A phenylalanine on a helix of the target, a four-helix bundle protein from Mesorhizobium, lay at the heart of this site, with the starting nanobody's side chains gathered around its ring. The structures and outcomes described here were all computed, and no affinity was measured.

Target: MWFLLTSIKLAFPKMEQYALADQLRRSSKGICANLAEGFAKQTHSKPEFARFISMAMGSCSEVETWISYAFDLGYISQTQHDDWLRSYAHIYGMLINLREKLK

Starting nanobody: QVQLQESGGGSVQAGGSLTLSCAASGYTSIILVMGWFRQAPGKENEGVAAISSSGGATTYADSVKGRFTISRDNAKDTVYLRMNSLKPEDTAIYYCASLSIPLSTGLFNIYWGQGTQVTVSS

Structure prediction before any mutation:
Amino acid sequence: MWFLLTSIKLAFPKMEQYALADQLRRSSKGICANLAEGFAKQTHSKPEFARFISMAMGSCSEVETWISYAFDLGYISQTQHDDWLRSYAHIYGMLINLREKLK
Amino acid sequence: QVQLQESGGGSVQAGGSLTLSCAASGYTSIILVMGWFRQAPGKENEGVAAISSSGGATTYADSVKGRFTISRDNAKDTVYLRMNSLKPEDTAIYYCASLSIPLSTGLFNIYWGQGTQVTVSS
């Protein structure tokens, strides 16, 4: 579950496959990068922290899009696709919960 | 539960340097972000710097950019705040904090250390 947020290597044999793996890694890192920036602002502005959480949710949606592309192109298995989508749907729900606590 | 222990605080002359450390423990939690906050006498708590655990993404308050550096040790779950060119206005209690997911709940929570005093004399 957590491995997508902490970056892992995807073994893609072709250059176009490497570009897609790079997008997956960037989008996954974007979740935590937005959380880090919002976290630093939490004691100053709860609404600004909430905005960064919403941007992290956007990064989750990007990851889901790239997971779907990787599966459709045959780069990942059905098991990887299902496991990764489930993980990011769970992360998305946790981000909703965190943002609601800031209202 | 994430437990945070700060160290490295103390007194220093203006223009000097200090490095704060924050060791995180809590093997039942996933730590996503760690950061430093400070509270000076008569002022509100303010964020100083934060770092993500996955990608090393950093952010800084404008008042410390170019003088302070946050970093982490991947092997020890420890973050550092290297503070250079210290000024009297940097005098504060510095708190380590984390944004973490306890495995017991699966929900984000924010954890705070006890704080360490930094005093900068003119």

With each chain numbered sequentially, that residue was Phe39, and the binder's Val33, Phe37, Ala97, Leu99 and Ile110 rested against it. CDR2 lay along the target's Cys32, Ala33 and Glu37, while CDR3 reached its Met94, Asn97 and Leu98. Each step changed the binder and was compared with the running best, initially this design.

The first step changed Leu99 to Tyr and Gly106 to Tyr, both in CDR3, and predicted binding suffered badly. Leu99 had packed against the target's Leu35, Phe39 and Leu98, whereas Gly106 only grazed its His90 and Met94. The variant could not be placed reliably. Either ring might have crowded the interface, and the starting design stayed.

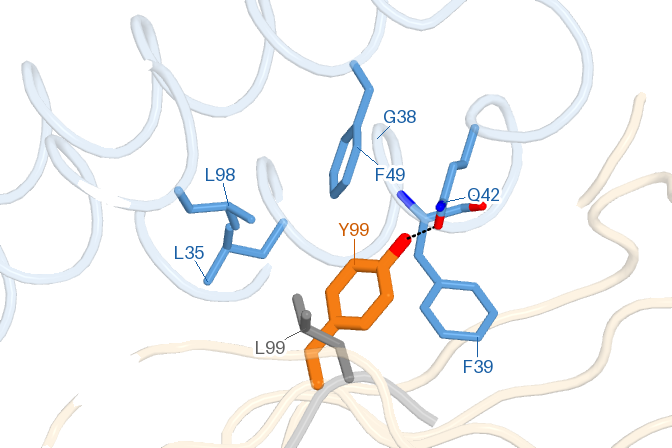
Leu99 to Tyr near the target's Leu35, Phe39 and Leu98, with the old side chain gray, the new one orange and target residues blue. In every panel, a dashed line is a polar contact in that particular model; some don't hold up in repeat predictions, and the text doesn't count them.

The variant with Thr59 to Lys in CDR2 and Ile110 to Met in CDR3 looked, in prediction, like a much worse binder than the running best. Thr59 had touched the target's Glu37, and Ile110 its Phe39. Lysine near glutamate could in principle form a salt bridge, but no dependable pose emerged to show one, and both changes were dropped.

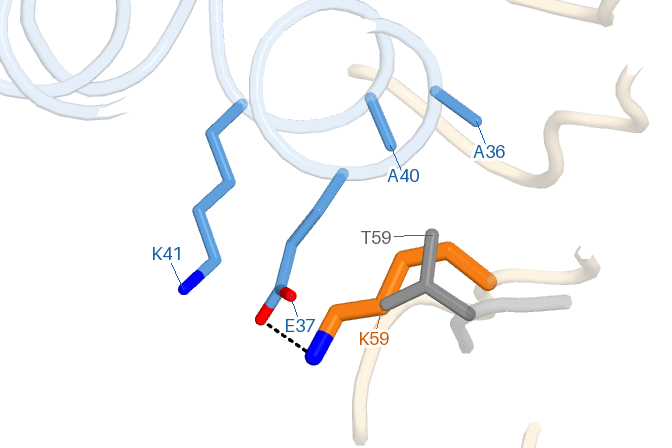
Thr59 to Lys near the target's Ala36, Glu37 and Lys41.

Next came Gly55 to Tyr in CDR2 with Gly106 to Asp, which improved predicted binding. Gly55 had made no lasting contact, but tyrosine spread across the target's Thr6, Ser28, Lys29 and Cys32. Asp106 hydrogen-bonded to the target's His90 and packed against that residue and Met94. Both glycines apparently had left usable surface uncovered. Although the binder's Leu99 and Phe108 slipped off the target's Leu35, the pair was carried forward.

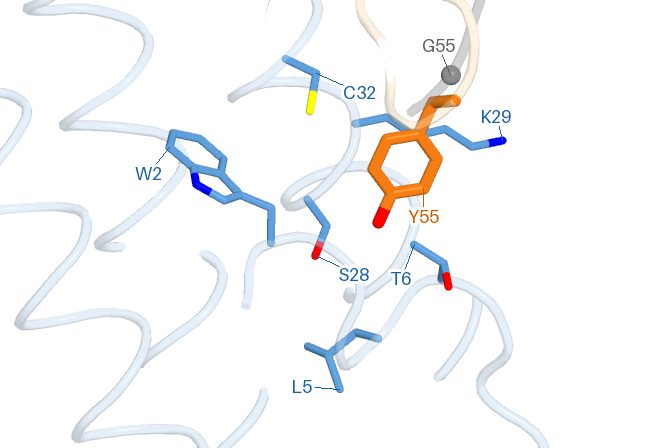
Gly55 to Tyr among the target's Thr6, Ser28, Lys29 and Cys32.

For Val33 to Glu in CDR1, the computed verdict was strongly detrimental. Valine had nestled against the target's Leu35, Ala36 and Phe39, and the variant had no trustworthy pose. A carboxylate there would probably give up its water without finding a polar partner. Val33 stayed.

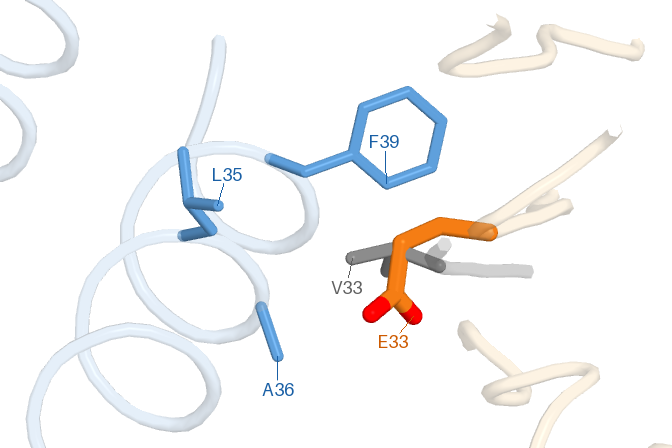
Val33 to Glu beside the target's Leu35, Ala36 and Phe39.

Modelled binding after Leu32 to Gly in CDR1 and Leu99 to Arg was far weaker. Leu32 had packed on the target's Trp2, and Leu99 on its Phe39 and Leu98. Stripping one hydrophobic side chain and charging another could each have been costly, but the complex was too uncertain to tell. Neither was kept.

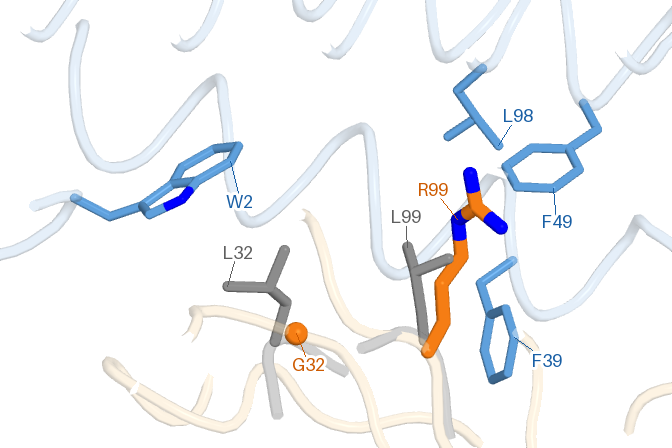
Leu99 to Arg and Leu32 to Gly, laid onto the earlier pose, with the target's Trp2, Phe39 and Leu98.

There was reason to expect that Tyr55 to Gly with Ala57 to Val, both in CDR2, made binding weaker. The tyrosine's broad contact vanished, while Val57 added the target's Ala36 to the existing contact with Ala33. The framework's Asn45 also lost its hydrogen bond to the target's Thr43. Valine's small gain seemingly could not make up for these losses, and the running best stood.

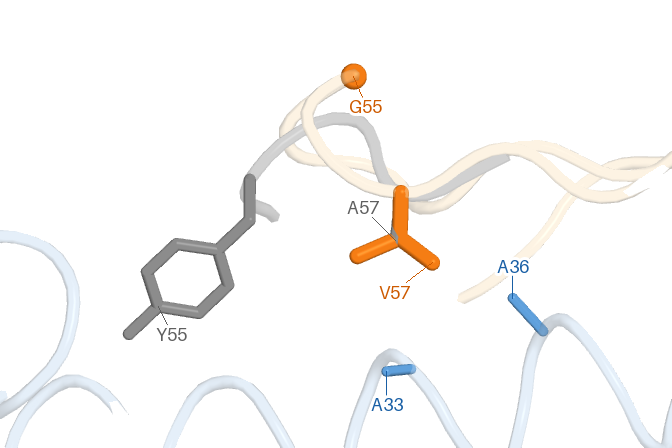
Tyr55 to Gly and Ala57 to Val, with the old binder laid onto the new pose, by the target's Ala33 and Ala36.

With Ser54 to Gln in CDR2 and Ile101 to Asp in CDR3, predicted binding improved. Ser54 had only brushed the target's Trp2 and Cys32, whereas the longer glutamine reached its Leu4. Asp101 gave up isoleucine's packing on the target's Met94, and the binder's Phe108 lost its contacts with Leu95 and Leu98. Closer CDR2 packing, including Ala57 on the target's Cys32, may have outweighed these losses. Both changes were kept, their separate worth unknown.

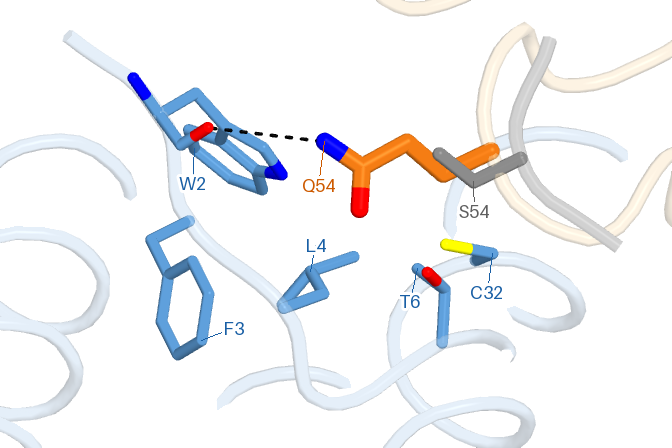
Ser54 to Gln near the target's Trp2, Leu4 and Cys32.

The variant with Ser98 to Phe and Leu107 to Phe, both in CDR3, looked like neither a better nor a worse binder in prediction. Position 98 still hardly reached the target's Phe39, and Phe107 lay on its Asn97 as leucine had. Neither ring found a new partner, and despite some added contact elsewhere, the pair was not adopted.

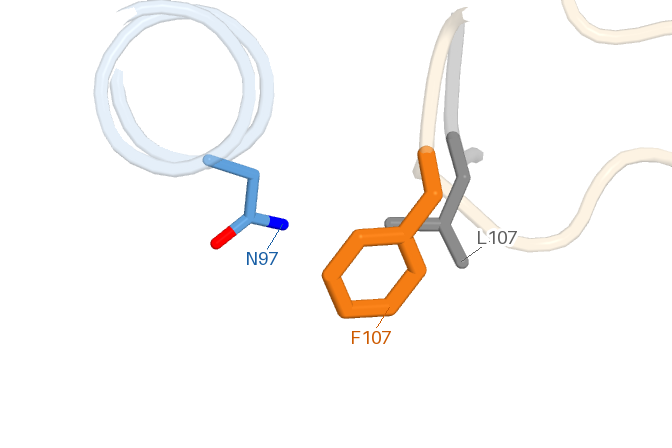
Leu107 to Phe beside the target's Asn97.

The following step combined Gln54 to Asp with Asp106 to Gly, and worsened predicted binding. Asp54 still touched the target's Leu4, but Gly106 lost the hydrogen bond to its His90 and merely skimmed Met94 and Asn97. That lost bond was a plausible cause, though a charge beside leucine might also have hurt. Gln54 and Asp106 stayed.

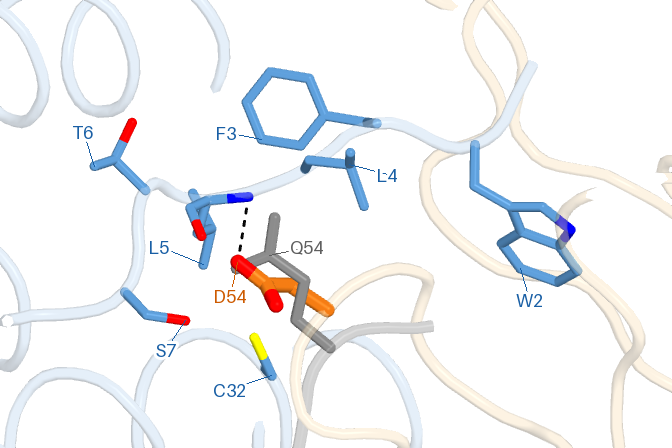
Gln54 to Asp near the target's Trp2, Leu4 and Thr6.

For Leu32 to Ile, the computed verdict was beneficial. By then leucine made only glancing contact with the target's Trp2, and isoleucine packed against it, perhaps because branching nearer the backbone suited the indole's position. The binder's Phe108 regained the target's Leu98, while Ile110 lost touch with its Gln42. This became the running best.

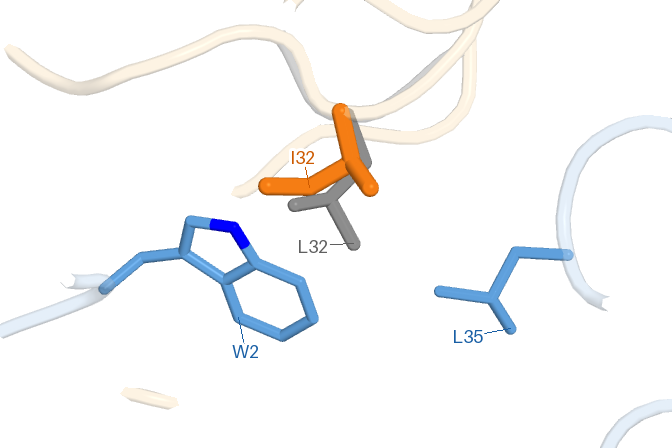
Leu32 to Ile beside the target's Trp2 and Leu35.

Modelled binding after Val33 to Ala was much weaker. Alanine still touched the target's Ala36 and Phe39 but fell short of Leu35, which the binder's Ile32 picked up instead. In CDR2, Tyr55 lost the target's Ser28 and Ala57 its Cys32. Taken with the glutamate result, this suggested that position 33 had to be nonpolar and large enough to fill its space. Valine was retained.

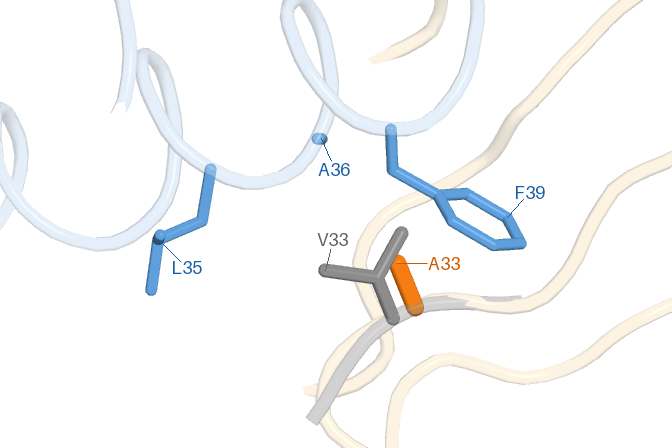
Val33 to Ala against the target's Leu35, Ala36 and Phe39.

There was reason to expect that Ile110 to Thr made binding neither stronger nor weaker. Threonine, similarly branched, preserved the packing on the target's Phe39 and added a hydrogen bond to its Gln42, while the binder's Phe108 lost the target's Leu98. Gain and loss may have cancelled, and Ile110 stayed.

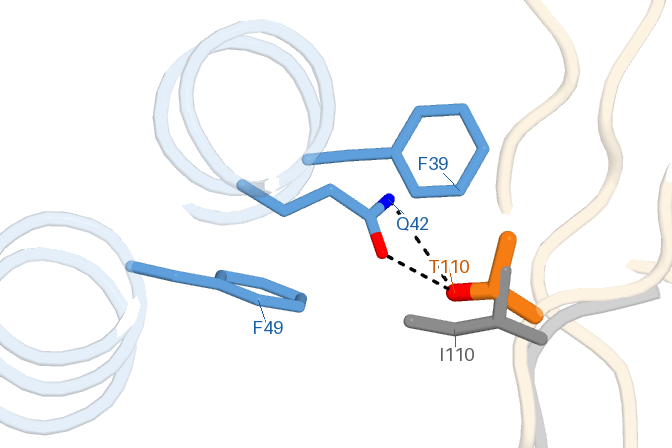
Ile110 to Thr near the target's Phe39, Gln42 and Phe49.

With Tyr55 to Asp and, in CDR3, Asn109 to Ser, predicted binding suffered. In the running best, Tyr55 also touched the target's Leu4 and hydrogen-bonded to its Leu5 backbone. Aspartate kept only the contacts with Thr6 and Cys32. Ser109 preserved asparagine's hydrogen bond to the target's Lys101, so the missing ring seemed the likelier cause. Both changes were set aside.

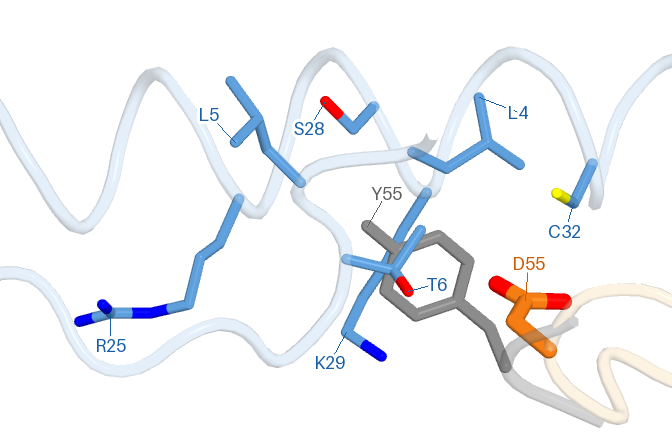
Tyr55 to Asp among the target's Leu5, Thr6, Lys29 and Cys32.

The variant with Tyr55 to Phe and Ile110 to Phe looked, in prediction, like a worse binder than the running best. Phe55 kept all the tyrosine's packing but had no hydroxyl to bond with the target's Leu5 backbone. Phe110 extended from the target's Phe39 to its Gln42 and Phe49. The hydroxyl may have mattered, or the extra bulk at 110 may have strained the fit. Neither change was kept.

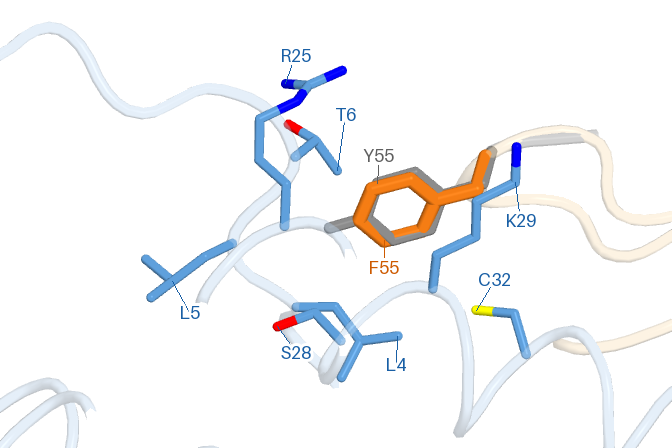
Tyr55 to Phe among the target's Leu4, Leu5, Lys29 and Cys32.

Then came Ala50 to Ile in CDR2, which worsened predicted binding. Alanine had touched the target's Ala36, and isoleucine reached Phe39 and Ala40 as well. However, the binder's Gln54 and Tyr55 both came off the target's Leu4, suggesting that the added bulk shifted the loop. Ala50 stayed.

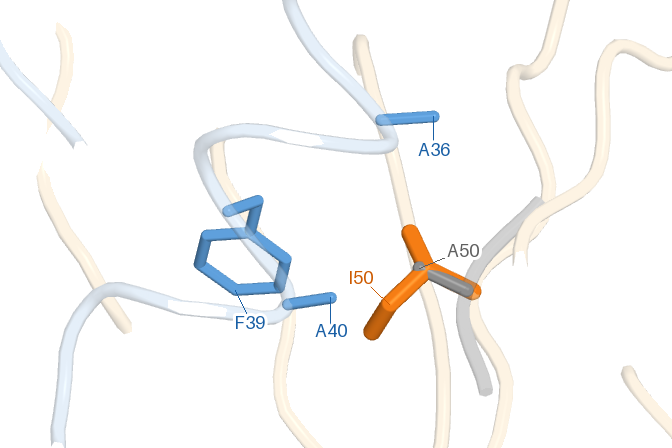
Ala50 to Ile against the target's Ala36, Phe39 and Ala40.

For Ser98 to Val, the computed verdict was inconsequential. Like serine and phenylalanine, valine scarcely met the target's Phe39, so this side chain probably pointed away from the interface. The binder's Phe108 lost the target's Leu98 at no evident cost, and the running best stood.

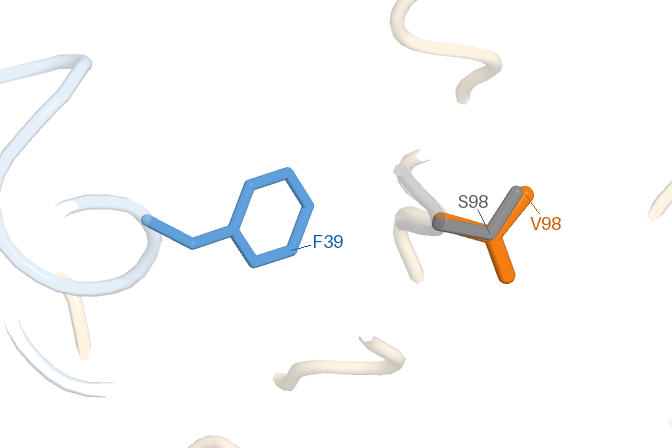
Ser98 to Val near the target's Phe39.

Modelled binding after Gly35 to Thr in CDR1 and Ala97 to Arg in CDR3 was far weaker. Gly35 had lightly touched the target's Phe39 and Ala97 had packed against it, while the variant found no reliable pose. These small residues probably left room for the ring, which either replacement could have taken up. Both changes were discarded.

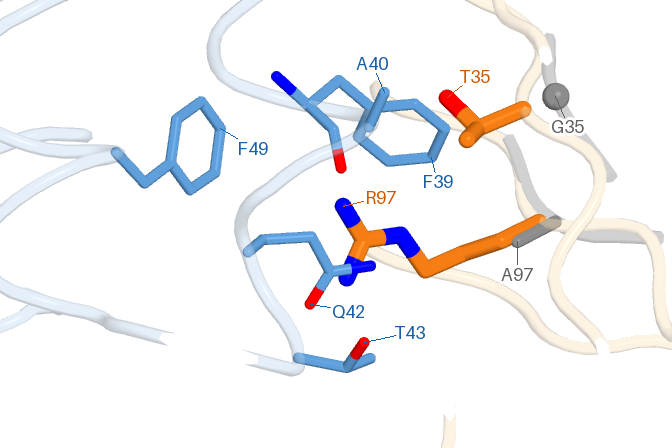
Ala97 to Arg and Gly35 to Thr, laid onto the earlier pose, around the target's Phe39, Gln42 and Phe49.

There was reason to expect that Leu107 to Ile left binding about the same. Isoleucine gave up the packing on the target's Asn97 and just brushed its Lys101, while the binder's Ile110 regained the target's Gln42. As with phenylalanine, the position seemed tolerant, and leucine stayed.

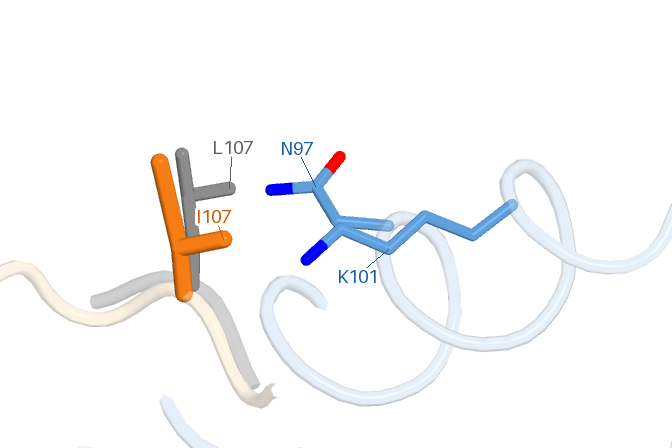
Leu107 to Ile near the target's Asn97 and Lys101.

The best design overall carried Leu32 to Ile, Ser54 to Gln, Gly55 to Tyr, Ile101 to Asp and Gly106 to Asp. It was predicted to bind far better than the start, with a confidently modelled interface.

Final nanobody: QVQLQESGGGSVQAGGSLTLSCAASGYTSIIIVMGWFRQAPGKENEGVAAISSQYGATTYADSVKGRFTISRDNAKDTVYLRMNSLKPEDTAIYYCASLSDPLSTDLFNIYWGQGTQVTVSS

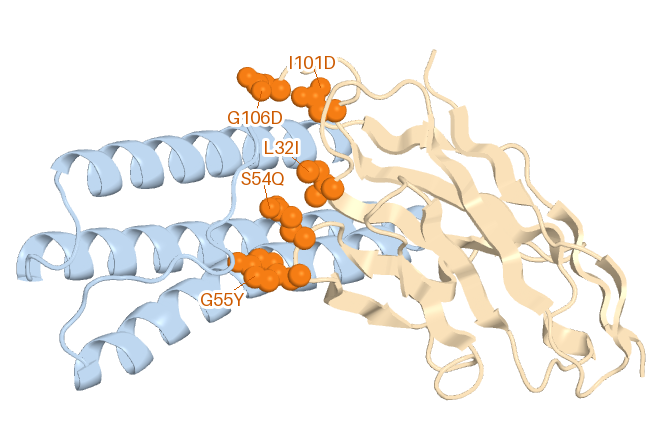
The final complex, with the target pale blue, the binder pale orange and side chains that differ from the start as orange spheres.

The predictions favored a snug, nonpolar surround for the target's Phe39. Valine at binder position 33 and alanine at 50 had the most direct support. Gly35, Ala97 and Leu99 were changed only in pairs, but every such variant fared badly. The framework's Phe37, Asn45 and Trp112 met the target around Thr43 and, like Phe108 on the target's Met94 and Leu98, were never varied.

Around that core, the predictions favored isoleucine at 32 against the target's Trp2, and designs with glutamine at 54 on its Leu4, tyrosine at 55 spanning Cys32 and the Leu5 backbone, and aspartate at 106 bonding to His90. Of these, only isoleucine was tested alone. Binder positions 98 and 107 tolerated the replacements tried, and 110 accepted threonine. The things to avoid, on these predictions, were charge or added bulk in the close packing around Phe39, a smaller side chain at 33, and extra contacts gained at the cost of CDR2's hold on the target's N-terminal loop.